The target was phosphoribosylanthranilate isomerase from an unclassified Sphingomonas.

Target sequence: MAAWRHGGMAARLGPMRARIKICCIASPDEARIAITAGADALGLVARMPSGPGPISDRAIAEVTALVPPPVATFLLTSETTADAISAHVRATAPSAVQIVSHIDPAGSGKLAALEPHVRRIQVIHVEGPEALQLIPAYDPCVHAFLLDSGRPNAPVAELGGNRPCA

Starting minibinder: MLLILIKDGEILLSIPIKKKLKSIEIDRDGDDAKVKLTYKDGSTRTVYLDDDNHVTVEEEENDESQ

Computed backbone of the complex, before any changes:
Amino acid sequence: MAAWRHGGMAARLGPMRARIKICCIASPDEARIAITAGADALGLVARMPSGPGPISDRAIAEVTALVPPPVATFLLTSETTADAISAHVRATAPSAVQIVSHIDPAGSGKLAALEPHVRRIQVIHVEGPEALQLIPAYDPCVHAFLLDSGRPNAPVAELGGNRPCA
Amino acid sequence: MLLILIKDGEILLSIPIKKKLKSIEIDRDGDDAKVKLTYKDGSTRTVYLDDDNHVTVEEEENDESQ
Repeated sequence: MAAWRHGGMAARLGPMRARIKICCIASPDEARIAITAGADALGLVARMPSGPGPISDRAIAEVTALVPPPVATFLLTSETTADAISAHVRATAPSAVQIVSHIDPAGSGKLAALEPHVRRIQVIHVEGPEALQLIPAYDPCVHAFLLDSGRPNAPVAELGGNRPCA
Repeated sequence: MLLILIKDGEILLSIPIKKKLKSIEIDRDGDDAKVKLTYKDGSTRTVYLDDDNHVTVEEEENDESQ
């Protein structure tokens, strides 16, 4: 499996420690638990075709307003165009947007111009090695990739089933 | 809620948090990480990540907490 890759837009950093993200945060109370524990990032899931955890854009904005700057807020968006994602970012005020589908890389470039201060994370769904061929086209336009192989390293059966939320 | 461990752009673990939480405790030692989930019923789930990216999950179900 390919490792985490820094996009060409971001400064290159050496090896990084594991990051702990608490995804599908649904309320300020849940956010406080994660922040107090020292999580690196919160995941806030907007409308999705499938998967657990979606909350309204208003509820997402309520959470992001409370999160201190050192903790990243990841908006998980299913929007696929630069204009729609830009509007989504403005409605919810996250520090980062996690683009959960393989959108047109030209849209990522346009989004960079529309929202230059929001970090862009492109999810790559790795179903086989050919998925990694997508990376070069996104690389100049995103800050990071998240490689999702769909096979979490989990020992309990009830631990699976929530891959889109990652 | 989901607990997600990410290293080098790869999801190492994604597990659901299915019970009402009392607390989360995160401890780091270099590249090692330990995440302890304590549920309101007193049970726990502990996730260990070592520097070889091996993930171990332990569960303790009793009401031993104070």

All structures and effects on binding described here were computed, and none was measured.

Given binder leucine 2 to arginine and valine 57 to isoleucine, the model expected improved binding, and this mutant became the current lead. Arg2 kept the leucine's backbone hydrogen bond to target Cys23 and its contacts with Cys24 and Cys165. Ile57 lost touch with target Pro155, and binder Ile15 with target Leu159, so the contacts did not explain the gain.

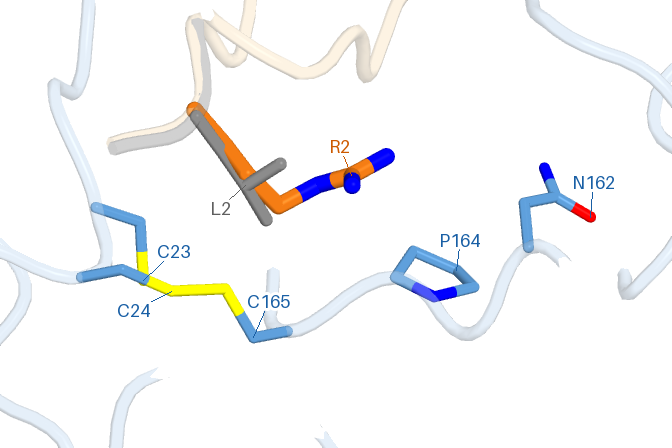
Leucine 2 to arginine near target Cys23, Cys24 and Cys165, with the old side chain gray, the new one orange and target residues blue. Throughout, dashed lines are the polar contacts of just the one model drawn; some don't hold up in repeat predictions, and the text doesn't count them.

With the current lead as the baseline, arginine 2 to valine, leucine 13 to methionine, glutamate 25 to arginine and glutamate 59 to alanine lowered predicted affinity. Val2 kept its backbone bond but no longer lay against target Cys24 and Cys165. The other substituted positions had little or no contact either way. Binder Ile4 also lost target Cys23, and binder Val35 lost target Ile20, suggesting a generally looser fit.

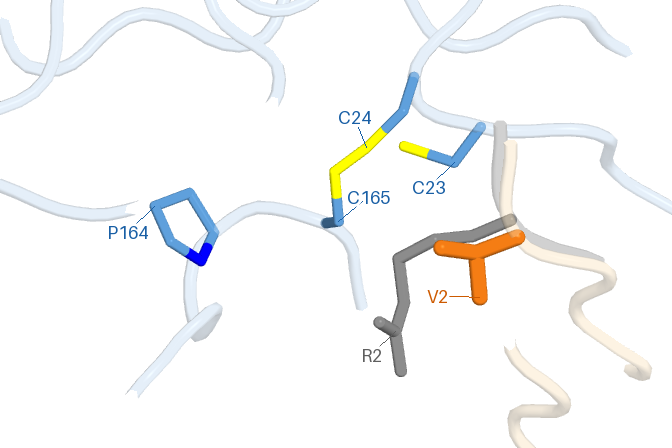
Arginine 2 to valine near target Cys23, Cys24 and Cys165.

Isoleucine 4 to tyrosine, aspartate 8 to glutamine, glutamate 10 to arginine and isoleucine 57 to aspartate likely disfavored complex formation, by a large margin. Tyr4, in the binder's first strand, stayed paired with target Lys21 but lost Ala166, while Gln8 gave up a salt bridge to target Arg12. Positions 10 and 57 remained marginal. The bulky ring or the missing charge pair may have been responsible.

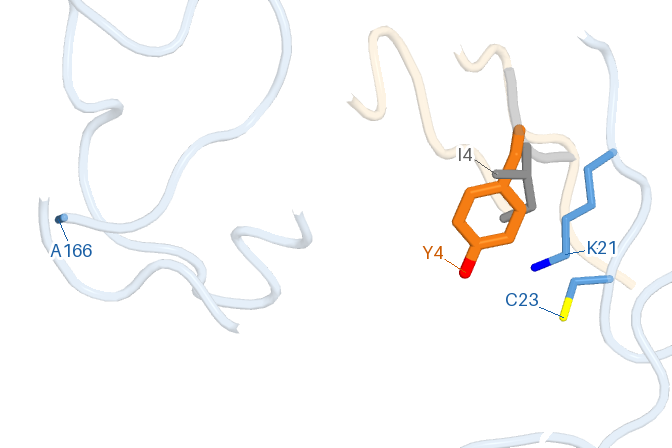
Isoleucine 4 to tyrosine beside target Lys21, Cys23 and Ala166.

Applied to the current lead, leucine 21 to glycine and valine 35 to tyrosine strongly disfavored binding in the model. Gly21 lost a light loop contact with target Ile33. Tyr35 still met target Ile20, but the binder shifted, and its Ile24 and Ile26 lost target Ile22 and Ala39, respectively. A ring may have been too large here, though the glycine could also have loosened the loop.

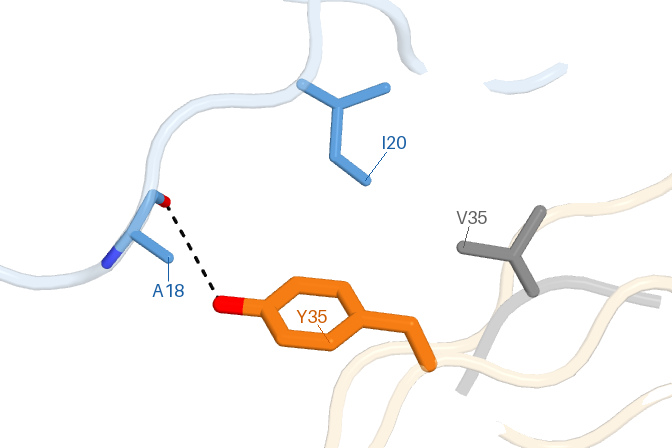
Valine 35 to tyrosine beside target Ala18 and Ile20.

Predicted binding dropped sharply given isoleucine 11 to tyrosine, isoleucine 15 to leucine, glutamate 25 to isoleucine and arginine 28 to glycine. Tyr11 gained hydrogen bonds to target Lys21 and Ala166 but lost Asp148, and nearby binder Gly9 lost its backbone bond to target Leu147. Gly28 gave up everything the arginine had provided, including packing against target Arg17 and Ile20 and a salt bridge to Asp40. Positions 15 and 25 had little contact to lose, so the damage probably came from 11, 28 or both.

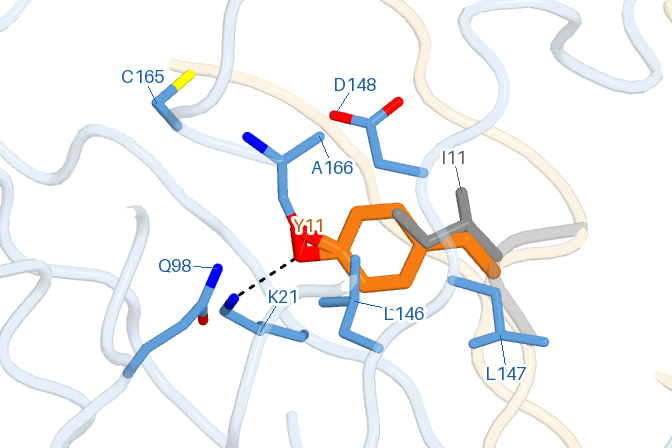
Isoleucine 11 to tyrosine among target Lys21, Leu146, Asp148 and Ala166.

With isoleucine 6 to phenylalanine and glutamate 10 to leucine, the model expected diminished binding. Phe6 kept the backbone bond to target Arg19 and the contact with Leu146, but leaned against Arg19 instead of Lys21. Leu10 only grazed the target, as the glutamate had. The branched isoleucine may have fitted between Lys21 and Leu146 better than a flat ring.

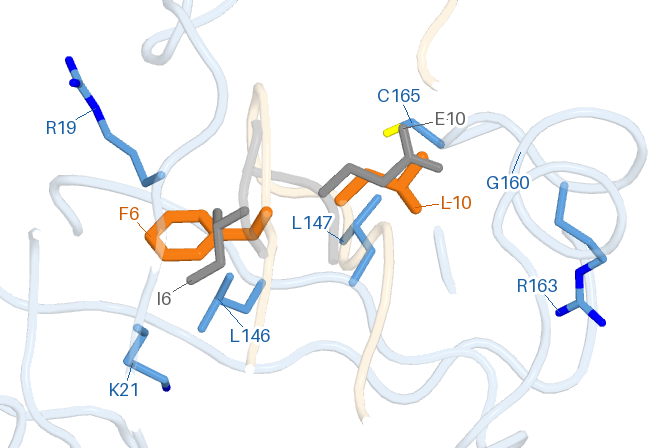
Isoleucine 6 to phenylalanine and glutamate 10 to leucine near target Arg19, Lys21, Leu146 and Leu147.

Against the current lead, lysine 7 to leucine, glutamate 10 to glutamine, isoleucine 24 to methionine and arginine 28 to tyrosine kept predicted affinity near baseline, and the lead was retained. Leu7 loosened its contact with target Ala18, while Gln10 settled against target Leu147. Met24 covered the same hydrophobic patch of target Ile22, Ile33 and Ala37. Tyr28 still lay against target Arg17 and Ile20 and hydrogen bonded to Arg17 and Asp40. Losing the salt bridge may have been offset by removing a positive charge next to Arg17.

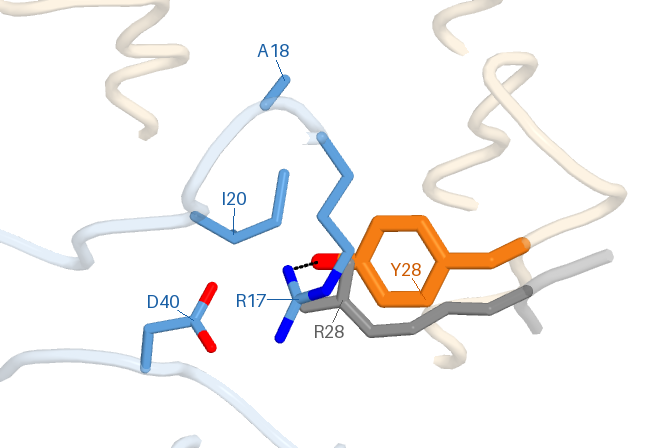
Arginine 28 to tyrosine among target Arg17, Ile20 and Asp40.

Leucine 5 to tyrosine, glutamate 10 to lysine, leucine 21 to phenylalanine and arginine 28 to phenylalanine likely left complex formation about unaffected. The binder docked differently, however. Tyr5 left target Ile20 for Phe145 and Leu147, Lys10 made no lasting contact, and Phe21 reached target Ile25, Glu30 and Ile33. Phe28 still covered target Arg17 and Ile20, hinting that bulk mattered more than charge there, although the new pose blurred the comparison.

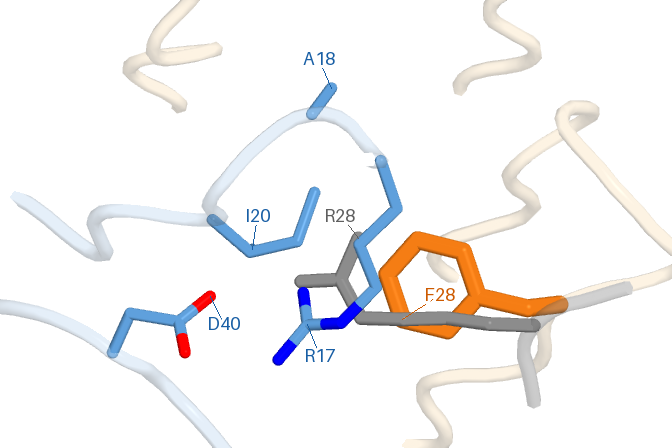
Arginine 28 to phenylalanine near target Arg17, Ile20 and Asp40.

On the current lead, glutamate 10 to leucine, leucine 12 to phenylalanine, lysine 18 to tyrosine and isoleucine 24 to threonine were predicted to be roughly binding-neutral. This mutant also took a different pose. Phe12, at a previously unengaged position, met target Arg19, Asp40, Ala41 and Phe74, and Leu10 met Arg19. Tyr18 stayed clear, and Thr24 kept only target Ala37. The new packing may have compensated for the old.

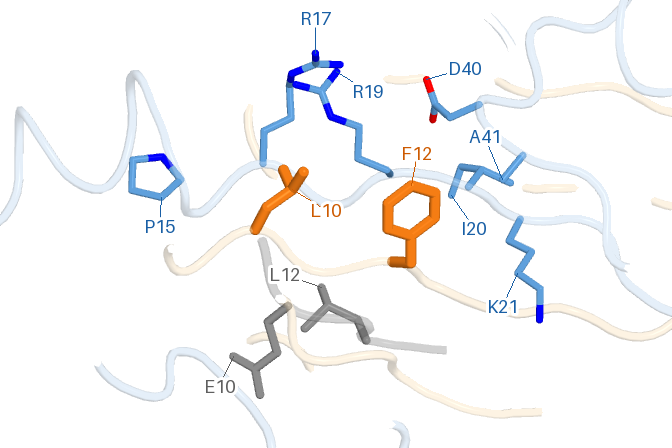
Leucine 12 to phenylalanine and glutamate 10 to leucine near target Arg19, Asp40 and Ala41, with the old binder laid onto the new pose.

Given glutamate 10 to methionine and isoleucine 11 to phenylalanine, computed binding fell steeply. Ile11 had rested on target Leu146, Asp148 and Ala166, whereas both new residues merely brushed target Ala3. The binder shifted, and its first strand lost contacts with target Cys23, Cys24 and Leu146. As with tyrosine, a ring seemed a poor fit at position 11.

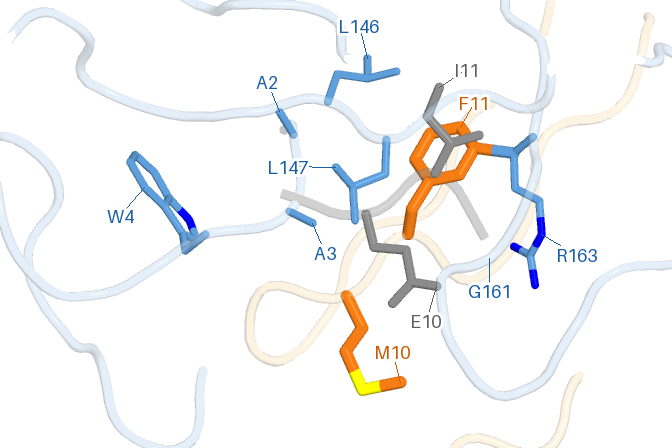
Isoleucine 11 to phenylalanine and glutamate 10 to methionine, with target Ala3, Trp4, Leu146 and Leu147.

For lysine 7 to arginine, aspartate 8 to lysine, serine 23 to leucine and isoleucine 24 to asparagine, the model expected greatly diminished binding. Arg7 and Lys8 engaged target Met16, but the contact with Ala18 and the salt bridge to Arg12 disappeared. Leu23 made no stable contact, and polar Asn24 lost target Ile22 and Ile33. Threonine had been tolerated at 24 only in another pose, so lost hydrophobic packing was a plausible cause, as was the charge reversal at 8.

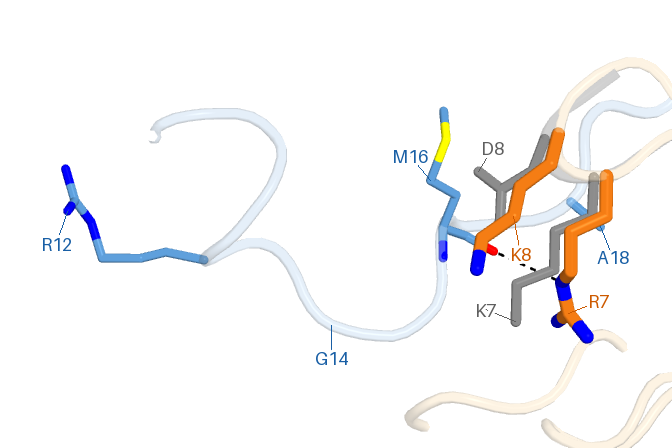
Aspartate 8 to lysine and lysine 7 to arginine near target Arg12, Met16 and Ala18.

Relative to the current lead, arginine 2 to valine, isoleucine 4 to asparagine, leucine 5 to isoleucine and aspartate 32 to glutamate raised predicted affinity, and all were carried forward. This time Val2 lay against target Cys23, Cys24 and Cys165, so its earlier loss of contact evidently depended on context. Asn4 kept only target Lys21, Ile5 stayed on target Ile20, and Glu32 remained off the interface. Valine and isoleucine favor strands and may have steadied the pairing with the target, but no substitution was isolated.

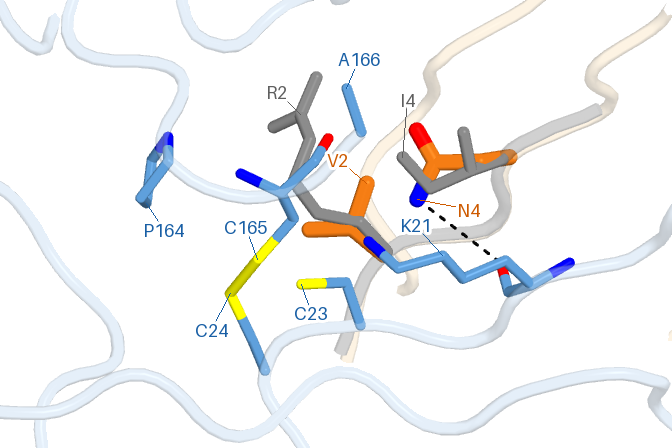
Arginine 2 to valine and isoleucine 4 to asparagine along target Lys21, Cys23, Cys24 and Cys165.

Leucine 13 to methionine and isoleucine 26 to threonine likely disfavored complex formation heavily. Met13 gained contact with target Asn153, Ala154 and Pro155. Thr26 hydrogen bonded to the backbone of target Ala37 but lost Ile20 and Ala39, and binder Ile5 also came away from Ile20. The new polar bond apparently could not replace the hydrophobic cover.

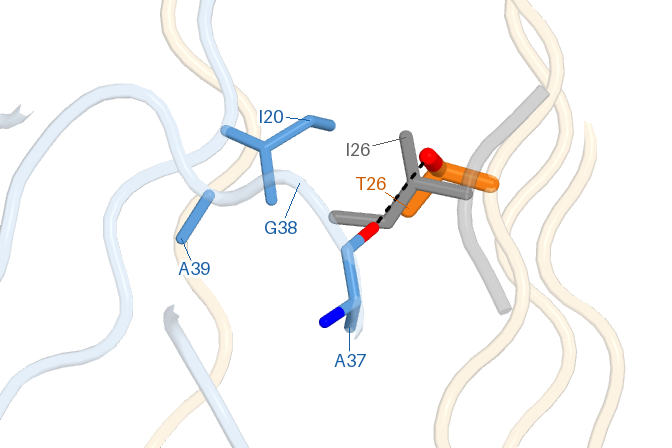
Isoleucine 26 to threonine beside target Ile20, Ala37 and Ala39.

Applied to the current lead, glutamate 10 to lysine and leucine 13 to phenylalanine were predicted to disfavor binding. Lys10 made closer contact with target Leu147, and Phe13 traded a faint contact with target Asn153 for one with Leu159. These small changes did not explain the loss.

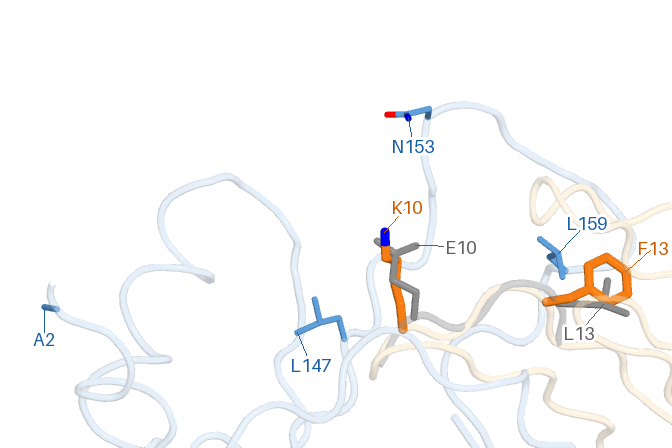
Glutamate 10 to lysine and leucine 13 to phenylalanine near target Leu147, Asn153 and Leu159.

Modelled binding dropped a long way given lysine 7 to leucine, isoleucine 11 to valine, serine 14 to glutamine and isoleucine 15 to valine. Leu7 kept target Ala18, and positions 14 and 15 stayed peripheral. Val11 formed a backbone bond to target Leu147 but lost the packing against Leu146, Asp148 and Ala166. Together with the aromatic mutants, this suggested that the site needed something close to isoleucine's size.

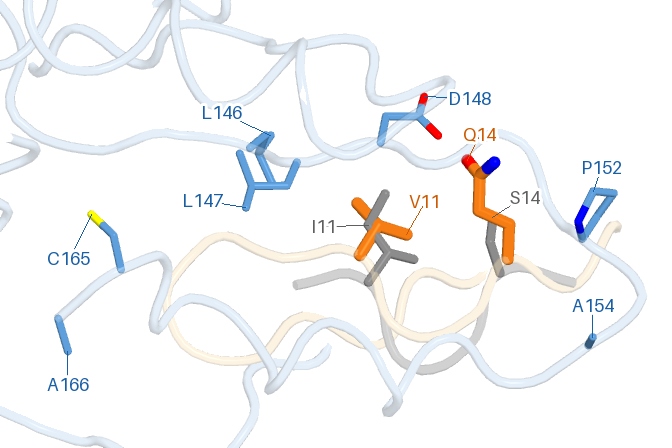
Isoleucine 11 to valine and serine 14 to glutamine near target Leu146, Leu147, Asp148 and Ala166.

Given isoleucine 26 to methionine and valine 35 to threonine, the model expected much weaker binding. Met26 touched more of the target, adding Ile22 and Gly38, but Thr35 hardly reached target Ile20 and binder Ile5 lost it. Binder Arg28 moved from target Arg17 onto Ile20. A flexible chain and a hydroxyl may have disturbed the cluster that branched hydrocarbons had formed there.

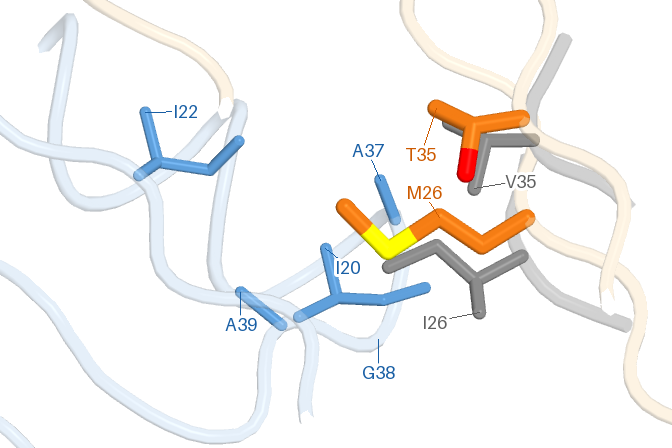
Isoleucine 26 to methionine and valine 35 to threonine around target Ile20, Ile22, Ala37 and Ala39.

With the current lead as the baseline, leucine 13 to alanine, serine 14 to lysine, isoleucine 15 to glutamine and leucine 21 to valine raised predicted affinity, and this mutant took over. Lys14 formed a salt bridge with target Asp148, where the serine had only skimmed Asn153. Ala13, Gln15 and Val21 had little or no contact, while binder Asn4 gained a further hydrogen bond to target Lys21. The new polar interactions were a plausible explanation, although shedding little-used hydrophobic bulk may also have helped.

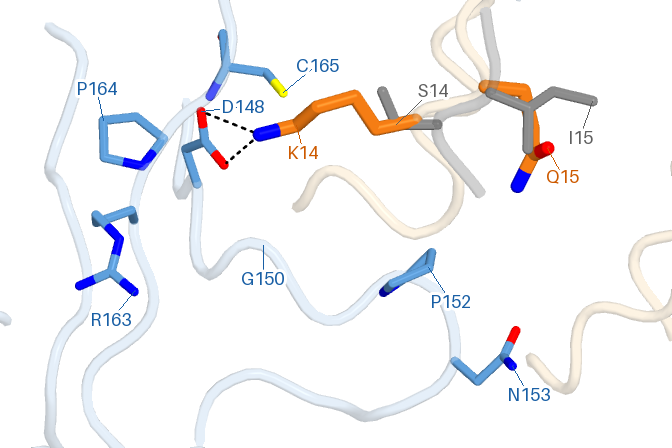
Serine 14 to lysine and isoleucine 15 to glutamine near target Asp148, Pro152 and Asn153.

Glutamate 10 to arginine and lysine 22 to phenylalanine likely left complex formation essentially unchanged, and neither was kept. Glu10 had hydrogen bonded to the backbone of target Val156, whereas Arg10 lay against target Leu147. Phe22 lost a glancing contact with target Ile33. One peripheral interaction seemed to have replaced another.

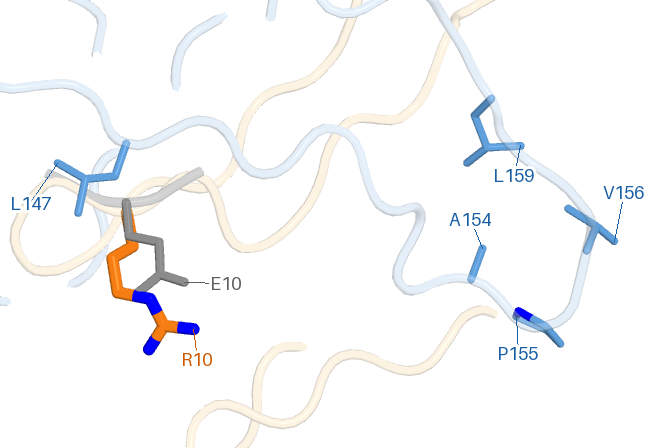
Glutamate 10 to arginine near target Leu147 and Val156.

The best design was therefore the mutant that introduced Lys14, with a confidently modelled interface and predicted binding far better than at the start. It carried Val2, Asn4, Ile5, Ala13, Lys14, Gln15, Val21, Glu32 and Ile57.

Final minibinder: MVLNIIKDGEILAKQPIKKKVKSIEIDRDGDEAKVKLTYKDGSTRTVYLDDDNHVTIEEEENDESQ

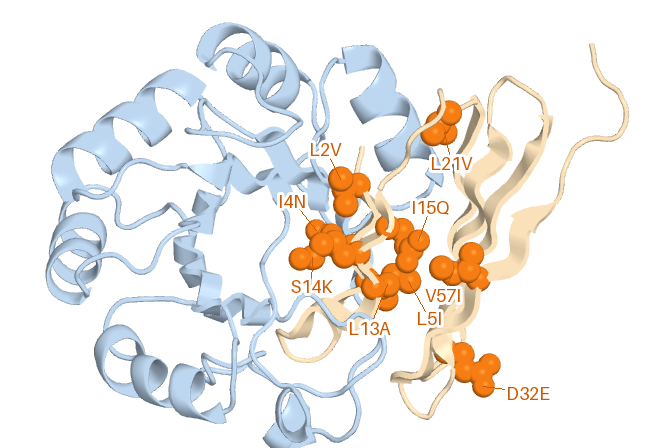
The final complex, with the target pale blue, the binder pale orange and side chains that differ from the start as orange spheres.

Overall, the predictions favored a binder whose first strand paired through residues 2, 4 and 6 with the backbone of target Cys23, Lys21 and Arg19, with compact side chains such as Val2, Asn4 and Ile6. They favored branched hydrophobic residues at binder positions 5, 26 and 35 around target Ile20, isoleucine or methionine at 24 against target Ile33 and Ala37, and isoleucine at 11 against target Leu146 and Asp148. Position 28 suited a large side chain, arginine or aromatic, across target Arg17 and Ile20, and lysine at 14 complemented target Asp148.

Most substitutions came in groups, so the warnings are inferences. The predictions argued against rings at binder positions 4, 6, 11 and 35, valine at 11, methionine at 26, threonine at 26 or 35, asparagine at 24, and glycine at 21 or 28. They also did not favor extra contacts gained at the expense of the packing around target Ile20 and Leu146.